# Editing a nanobody against a PRC-barrel protein

The target is a PRC-barrel domain-containing protein from Sulfuracidifex.

Target sequence: MTREKLIETNGLYNKLERNKSIVKLKNSYDYTRLNIIGKALVNDKGDRIGKILDVIGNVSEPYALVLQVNEINQGDRLYIELPLRGRRR

Starting nanobody, numbered sequentially: QVQLVESGGGLVQAGGTLKLSCAASGSTSNIVYMAWYRQAPGKQRELVASILVLGYISYADSVKGRFTISKDNAENTLYLRMNSLKPEDTAVYYCKAAVLLPDEVPHYWGQGTQVTVSS

Predicted structure:
């Protein structure tokens, strides 16, 4: 089973339509190197909320465009789910 | 501060074709979302088609295969080509844009253009 790394976001920023939203990202990561486009967005229970379609904004104020399968509410804790790269394999 | 002006509506017989335009002006460089909505008499406004800044497109099920959304980035103009029109497509069609700013995402609407499809 692939181990997962969770990257915390700053949560919902704006709803564009029923199944598309903008999620604010922390500016402490290099999202280009993390390759987050296409990756899952999950809540703190591990439920899949959607996937990242694109990263927009600038390096100091990054955002994700998200395609959702469920509603995101203001204040929900949201994480990008990435596969871990094993240090010893 | 984005202004949206729709055009291209009119009266058309069932089976016909129309092309709607939505010209965006003002501070348009940070538009991240544009869409066509429609509202028929006595009904709620509904999404018809949308396009994200990098080209991800979605359609309502009722128009898939008949309508095509596109955007001319050089002219900041959104289009909706409507083929095989039906009387149930009769509605006011609205253009919408969302703009990404540091502290907010303002949404803008056009005034709408009437499409009437006669049987």
């Amino acid at each position: 089973m692939t181990r997962e790394k969770l990257i915390e976001t700053n949560g919902l920023y704006n709803k564009l339509e029923r199944n598309k939203s903008i999620v604010k990202l922390k500016n402490s990561y290099d999202y280009t190197r993390l390759n987050i486009i296409g990756k899952a967005l999950v809540n703190d229970k591990g439920d899949r909320i959607g996937k990242i379609l694109d990263v927009i904004g600038n390096v100091s104020e990054p955002y994700a465009l998200v395609l959702q399968v469920n509603e995101i509410n203001q204040g929900d804790r949201l994480y990008i789910e990435l596969p871990l790269r094993g240090r010893r394999r | 501060q984005v202004q949206l002006v729709e055009s291209g509506g009119g009266l058309v017989q069932a089976g016909g074709t129309l092309k709607l335009s939505c010209a965006a002006s003002g501070s348009t460089s940070n538009i991240v979302y544009m869409a066509w909505y429609r509202q028929a008499p006595g009904k709620q406004r509904e999404l018809v088609a949308s396009i994200l800044v990098l080209g991800y497109i979605s359609y309502a099920d009722s128009v898939k295969g008949r309508f095509t959304i596109s955007k001319d980035n050089a002219e900041n103009t959104l289009y909706l080509r409507m083929n095989s029109l039906k009387p149930e497509d009769t509605a006011v069609y609205y253009c919408k844009a969302a703009v990404l700013l540091p502290d907010e995402v303002p949404h803008y609407w056009g005034q709408g253009t009437q499409v009437t499809v006669s049987s």

All structures and binding outcomes here are computed, not measured.

## The loops around target E17 and K20

Problem: Binder I57 has no steady contact, while S58 and H107 hydrogen-bond to target K20 and N14, respectively. Is the I57T/S58D/H107D variant predicted to bind worse?

Solution: Yes, worse. No reliable pose emerges, so contacts cannot explain why. The starting design remains the current lead.

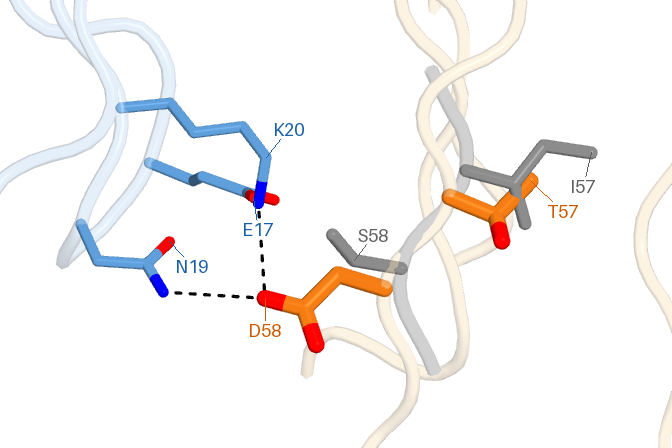
S58D and I57T near target E17, N19 and K20, with old side chains gray, new ones orange and target residues blue. Here and below, any dashes link polar atoms that lie close in one sampled model; some don't hold up in repeat predictions, and the text doesn't count them.

Problem: Binder S50 hydrogen-bonds to target E17, P102's backbone bonds to target Y13, and V105 packs against target Y13, N14 and I22. How does S50Y/P102L/V105S rate?

Solution: Most likely very harmful to predicted binding. The pose is uncertain, but tyrosine may crowd E17, and serine offers less nonpolar surface than valine.

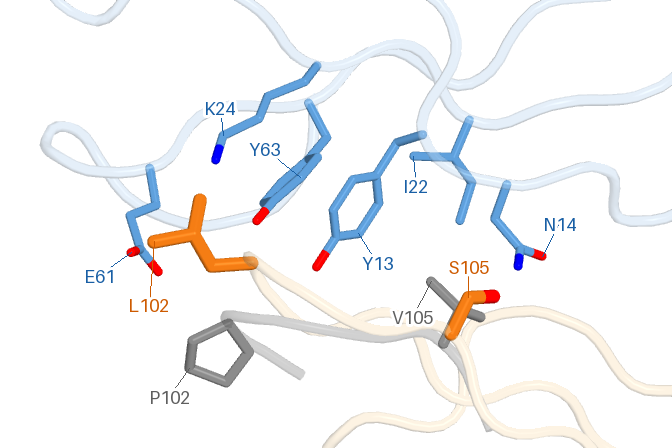
V105S and P102L, overlaid on the lead's pose, near target Y13, N14 and I22.

Problem: Binder V32, L52 and L54 rest against target I56, K20 and D54, respectively. Should V32Y/L52R/L54F gain or lose predicted affinity?

Solution: It likely loses a great deal. The model cannot place it confidently; arginine might repel target K20, and both rings need extra room.

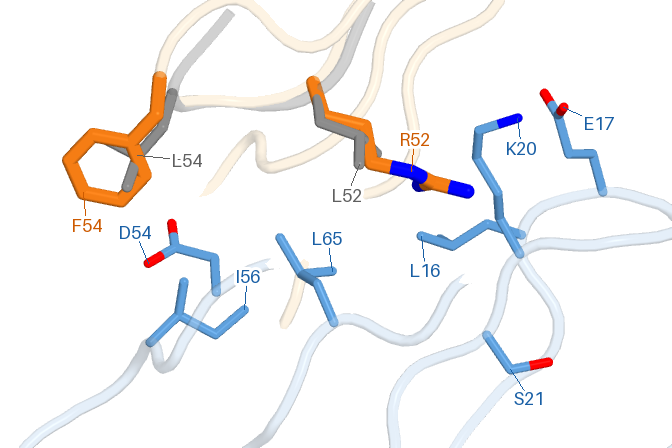
L54F and L52R, overlaid on the lead's pose, near target K20 and D54.

Problem: Binder Y33 lies against target L16 and E17, hydrogen-bonding to the latter. Binder Y56 touches target K20 and L53, and L101's backbone bonds to target Y13. Is Y33N/Y56R/L101I expected to bind worse?

Solution: Yes, far worse, with no dependable pose. Removing two aromatic rings plausibly strips away useful packing.

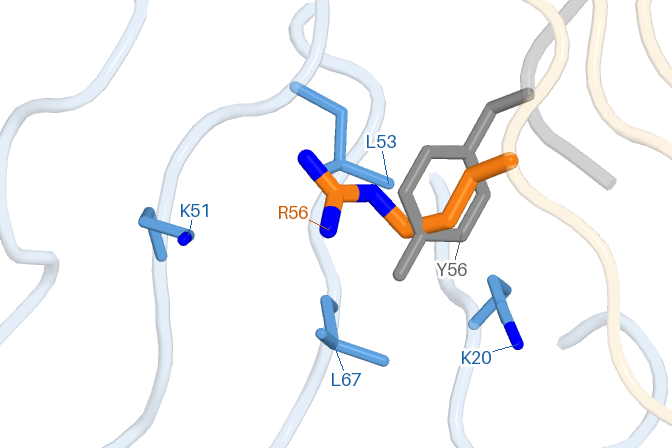
Y56R near target K20, K51, L53 and L67.

Problem: Binder L54 packs against target D54, while S58 and H107 hydrogen-bond to target K20 and N14. How would you rate L54N/S58D/H107D?

Solution: Most likely beneficial to predicted binding, and it becomes the current lead. N54 still touches target D54 and adds a hydrogen bond to target L53's backbone. D58 forms a salt bridge with target K20, despite the nearby negative charge of target E17. D107 has no steady partner.

The new polar contacts may explain the gain. However, S58D and H107D also appeared in the weaker first variant, so their company matters, and no edit earns sole credit.

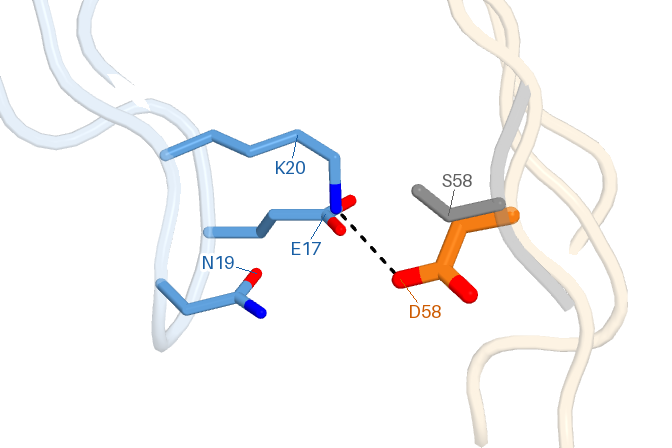
S58D near target E17, N19 and K20.

Problem: Binder S50 hydrogen-bonds to target E17, and D58 pairs with target K20. Will S50G/D58L gain or lose predicted affinity?

Solution: A large loss is likely. The pose is unresolved, but neither new side chain can make those polar contacts.

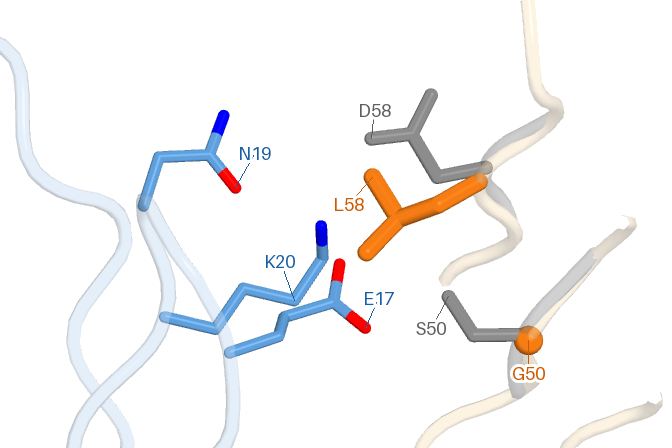
D58L and S50G, overlaid on the lead's pose, near target E17, N19 and K20.

## CDR3 and the patch around target Y13

Problem: Binder L100 nestles against target Y13, I56 and Y63, and D103's backbone bonds to target Y13. Is L100Y/D103S predicted to bind worse?

Solution: Yes, much worse, and without a trustworthy pose. Tyrosine may fit this patch less well than the smaller leucine.

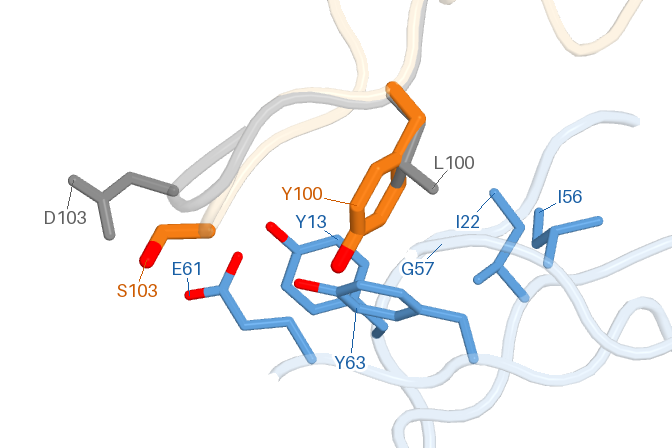
L100Y and D103S, overlaid on the lead's pose, near target Y13, I56 and Y63.

Problem: Binder D58 pairs with target K20, L100 covers the same patch, and P102's backbone bonds to target Y13. How does D58T/L100E/P102S rate?

Solution: Probably very damaging to predicted binding. Placement is uncertain, but threonine cannot form the salt bridge, and glutamate would bring charge into a largely nonpolar patch.

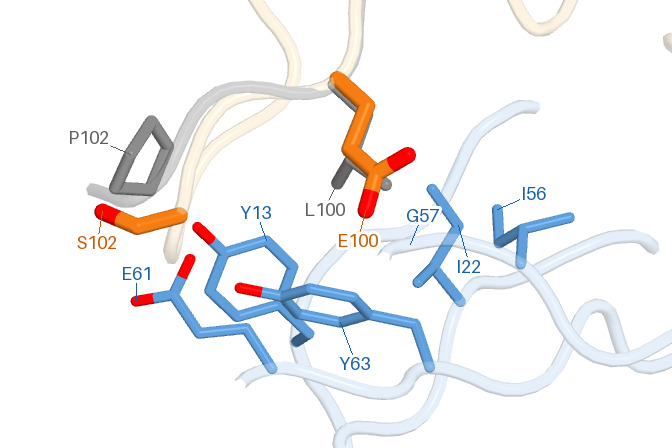
L100E and P102S, overlaid on the lead's pose, near target Y13, I56 and Y63.

Problem: From those same contacts with target K20 and the Y13 patch, does D58Q/L100Y/P102R gain or lose predicted affinity?

Solution: It likely loses heavily, with no clear pose. Glutamine lacks aspartate's charge, and replacing proline may loosen the loop.

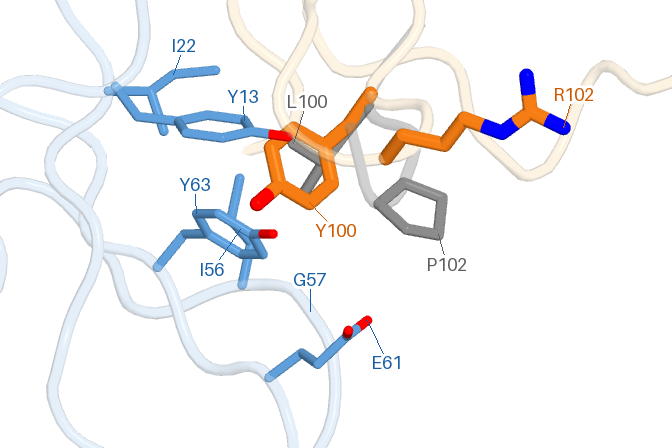
L100Y and P102R, overlaid on the lead's pose, near target Y13, E61 and Y63.

## CDR1 and CDR2 along target L16 to K20

Problem: Binder Y33 contacts target L16 and E17, L52 touches target K20, and P102's backbone bonds to target Y13. Is Y33R/L52T/P102S expected to bind worse?

Solution: Yes, by a wide margin, and no pose is convincing. Arginine could in principle pair with E17, but may not replace the ring's packing.

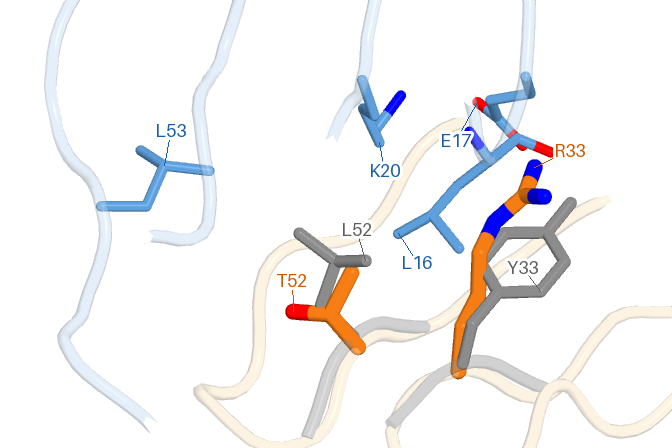
Y33R and L52T, overlaid on the lead's pose, near target L16, E17 and K20.

Problem: Binder N54 contacts target L53 and D54, Y56 lies against target K20, L53 and L67, and D58 pairs with target K20. How would you rate N54Q/Y56D/D58S?

Solution: Most likely very harmful to predicted binding. The pose is unreliable, though moving the negative charge to position 56 probably cannot repay the lost ring and original salt bridge.

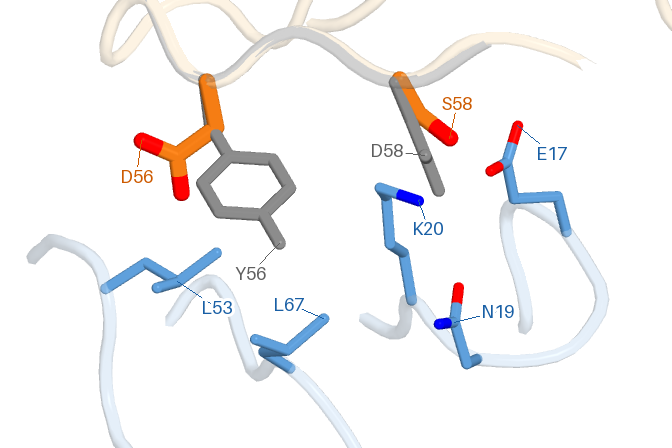
D58S and Y56D, overlaid on the lead's pose, near target K20, L53 and L67.

Problem: Binder S50 hydrogen-bonds to target E17, and Y56 covers target K20, L53 and L67. Should S50E/Y56G gain or lose predicted affinity?

Solution: Expect a large loss. The model finds no firm placement; glutamate may repel E17, and glycine has no side chain to pack.

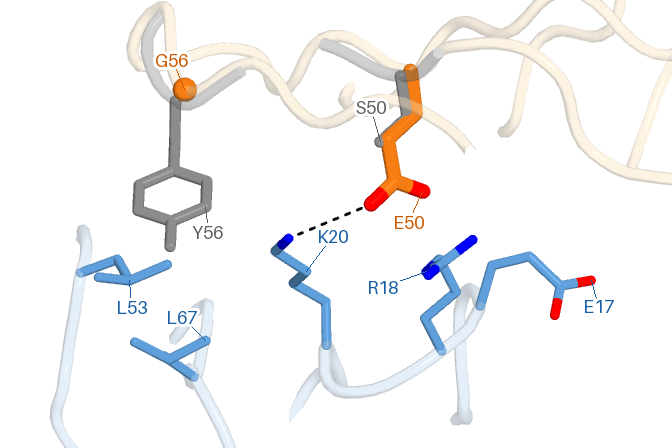
S50E and Y56G near target E17, K20, L53 and L67.

## Backbone bonds and neighboring packing

Problem: Binder L101 and E104 both hydrogen-bond to target Y13 through their backbones. Is L101D/E104N predicted to bind worse?

Solution: No, better, and it becomes the current lead. D101 keeps its backbone bond, while N104 has no steady contact. Binder L47, L52 and L100 gain packing against target E17, L65 and I22, respectively. Binder P102 and D103 lose their bonds to target Y13, and N54 loses its bond to target L53.

The gain may come from the loop resettling and allowing broader packing, since neither edited residue adds a contact.

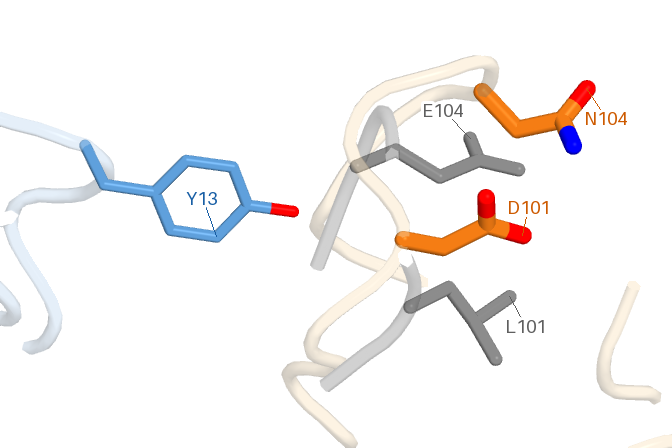
L101D and E104N near target Y13.

Problem: Binder S50 bonds to target E17, L100 packs against target Y13, I22, I56 and Y63, and P106 touches target Y13 and N14. How does S50N/L100F/P106E rate?

Solution: Probably very harmful to predicted binding, with the pose in doubt. Like tyrosine, phenylalanine may be the wrong shape for position 100.

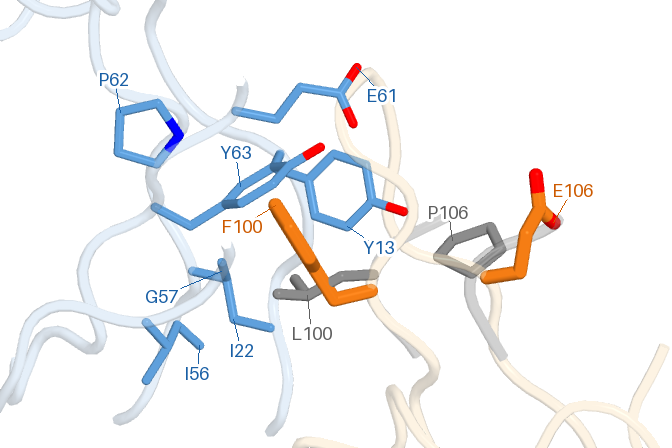
L100F and P106E, overlaid on the lead's pose, near target Y13, I22, I56 and Y63.

Problem: Binder L52 touches target K20 and L65, D101's backbone bonds to target Y13, and P106 rests against target Y13 and N14. Will L52F/D101H/P106V gain or lose predicted affinity?

Solution: It likely loses substantially. No credible pose shows why, though a ring at 52 or losing proline's rigidity could disturb the fit.

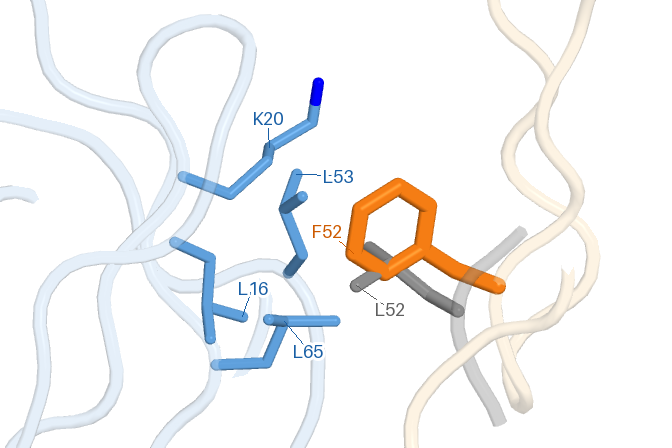
L52F near target L16, K20, L53 and L65.

Problem: Binder S50 bonds to target E17, V53 grazes target I56 and L65, and D101's backbone bonds to target Y13. Is S50I/V53L/D101E expected to bind worse?

Solution: Yes, far worse. The pose is uncertain, but isoleucine lacks the hydroxyl that serine offers E17.

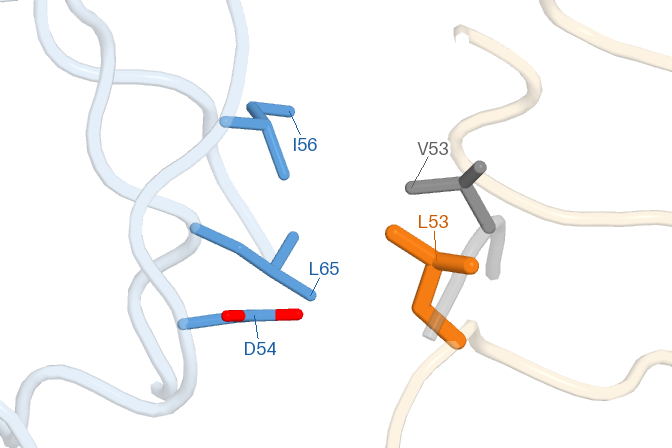
V53L near target D54, I56 and L65.

## Contacts near target N14, L16 and D54

Problem: Binder V53 brushes target I56 and L65, and in the current lead D107 hydrogen-bonds to target N14. How would you rate V53G/D107E?

Solution: Most likely very harmful to predicted binding. G53 has no steady contact, and E107 only skims target K15 and L16. Binder L47 and S50 lose target E17, and L52 trades target K20 for target L53. Binder N54 and P102 regain their earlier hydrogen bonds, apparently too little to offset the shift.

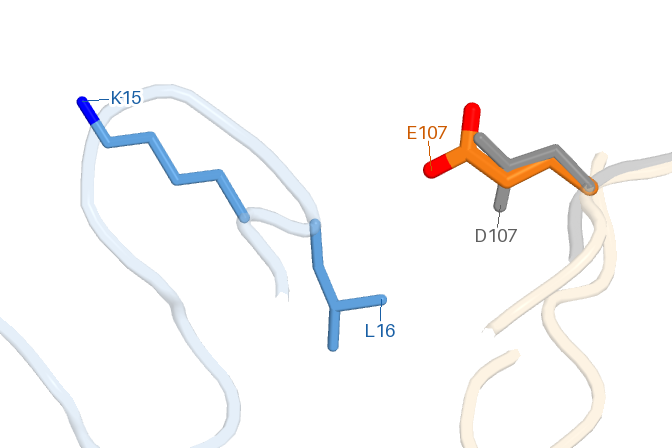
D107E near target K15 and L16, with the old binder overlaid on the new pose.

Problem: Binder Y33 contacts target L16 and E17, S50 bonds to target E17, and P102 lightly touches target Y13, E61 and Y63. Does Y33S/S50Q/P102V gain or lose predicted affinity?

Solution: A large loss is likely, with no settled pose. Altering both of E17's hydrogen-bond partners may be responsible.

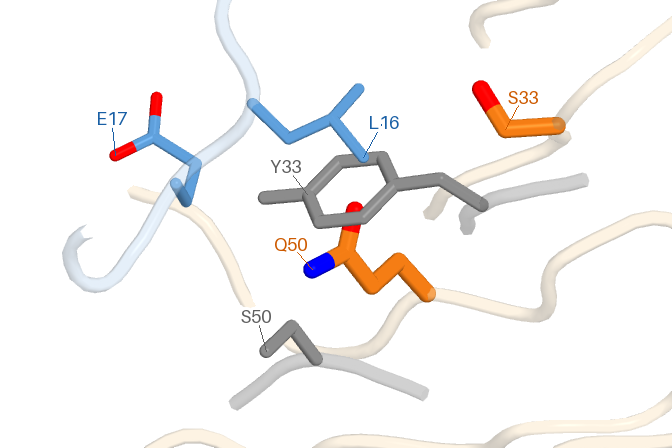
Y33S and S50Q near target L16 and E17.

Problem: Binder Y33 contacts target L16 and E17, N54 touches target D54, and P106 packs against target Y13 and N14. Is Y33D/N54G/P106A predicted to bind worse?

Solution: Yes, much worse. D33 puts a negative charge beside target E17, G54 only grazes target D54, and A106 has no steady contact. Binder K96 loses its bond to target L16's backbone, and L100 loses target I22. New contacts, including a salt bridge from binder D58 to target R18, seem unable to offset the repulsion and lost packing.

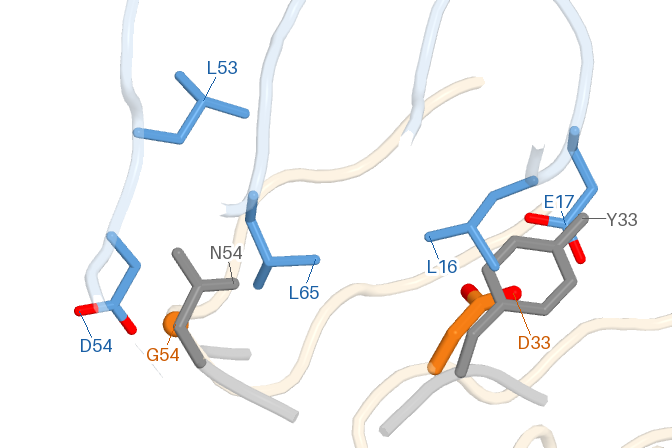
Y33D and N54G near target L16, E17 and D54.

## What this target wants

The best design carries L54N, S58D, H107D, L101D and E104N. It has a confidently modelled interface and is predicted to bind far better than the start.

Final sequence: QVQLVESGGGLVQAGGTLKLSCAASGSTSNIVYMAWYRQAPGKQRELVASILVNGYIDYADSVKGRFTISKDNAENTLYLRMNSLKPEDTAVYYCKAAVLDPDNVPDYWGQGTQVTVSS

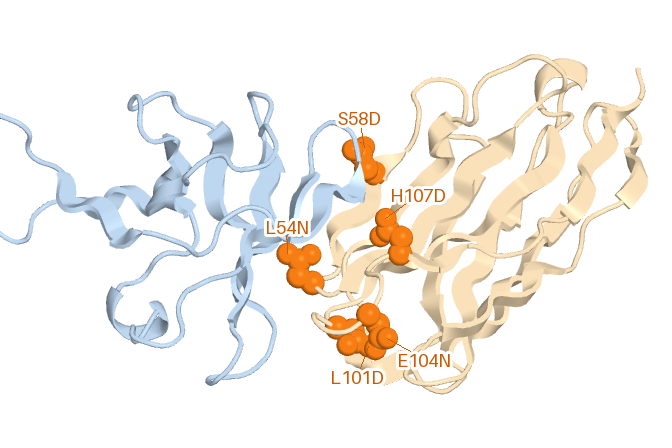
The final complex, target pale blue and binder pale orange, with side chains that differ from the start as orange spheres.

Because edits came in groups, individual preferences are inferences. The predictions favor leucine at binder position 100, against target Y13, I22, I56 and Y63. Nearby, binder V99 and D101 make backbone bonds to target Y13, while P106 and D107 give target N14 packing and a hydrogen bond.

Around target L16 and E17, they favor an aromatic hydrogen-bond donor at binder 33 and a small hydroxyl at 50. Target K20 suits packing from binder L52 and Y56 plus a negative charge at 58, and binder N54 offers target D54 a small polar neighbor.

The predictions argue against acids at binder 33 or 50, rings or charge at 100, replacing Y56, and giving up the salt bridge from D58.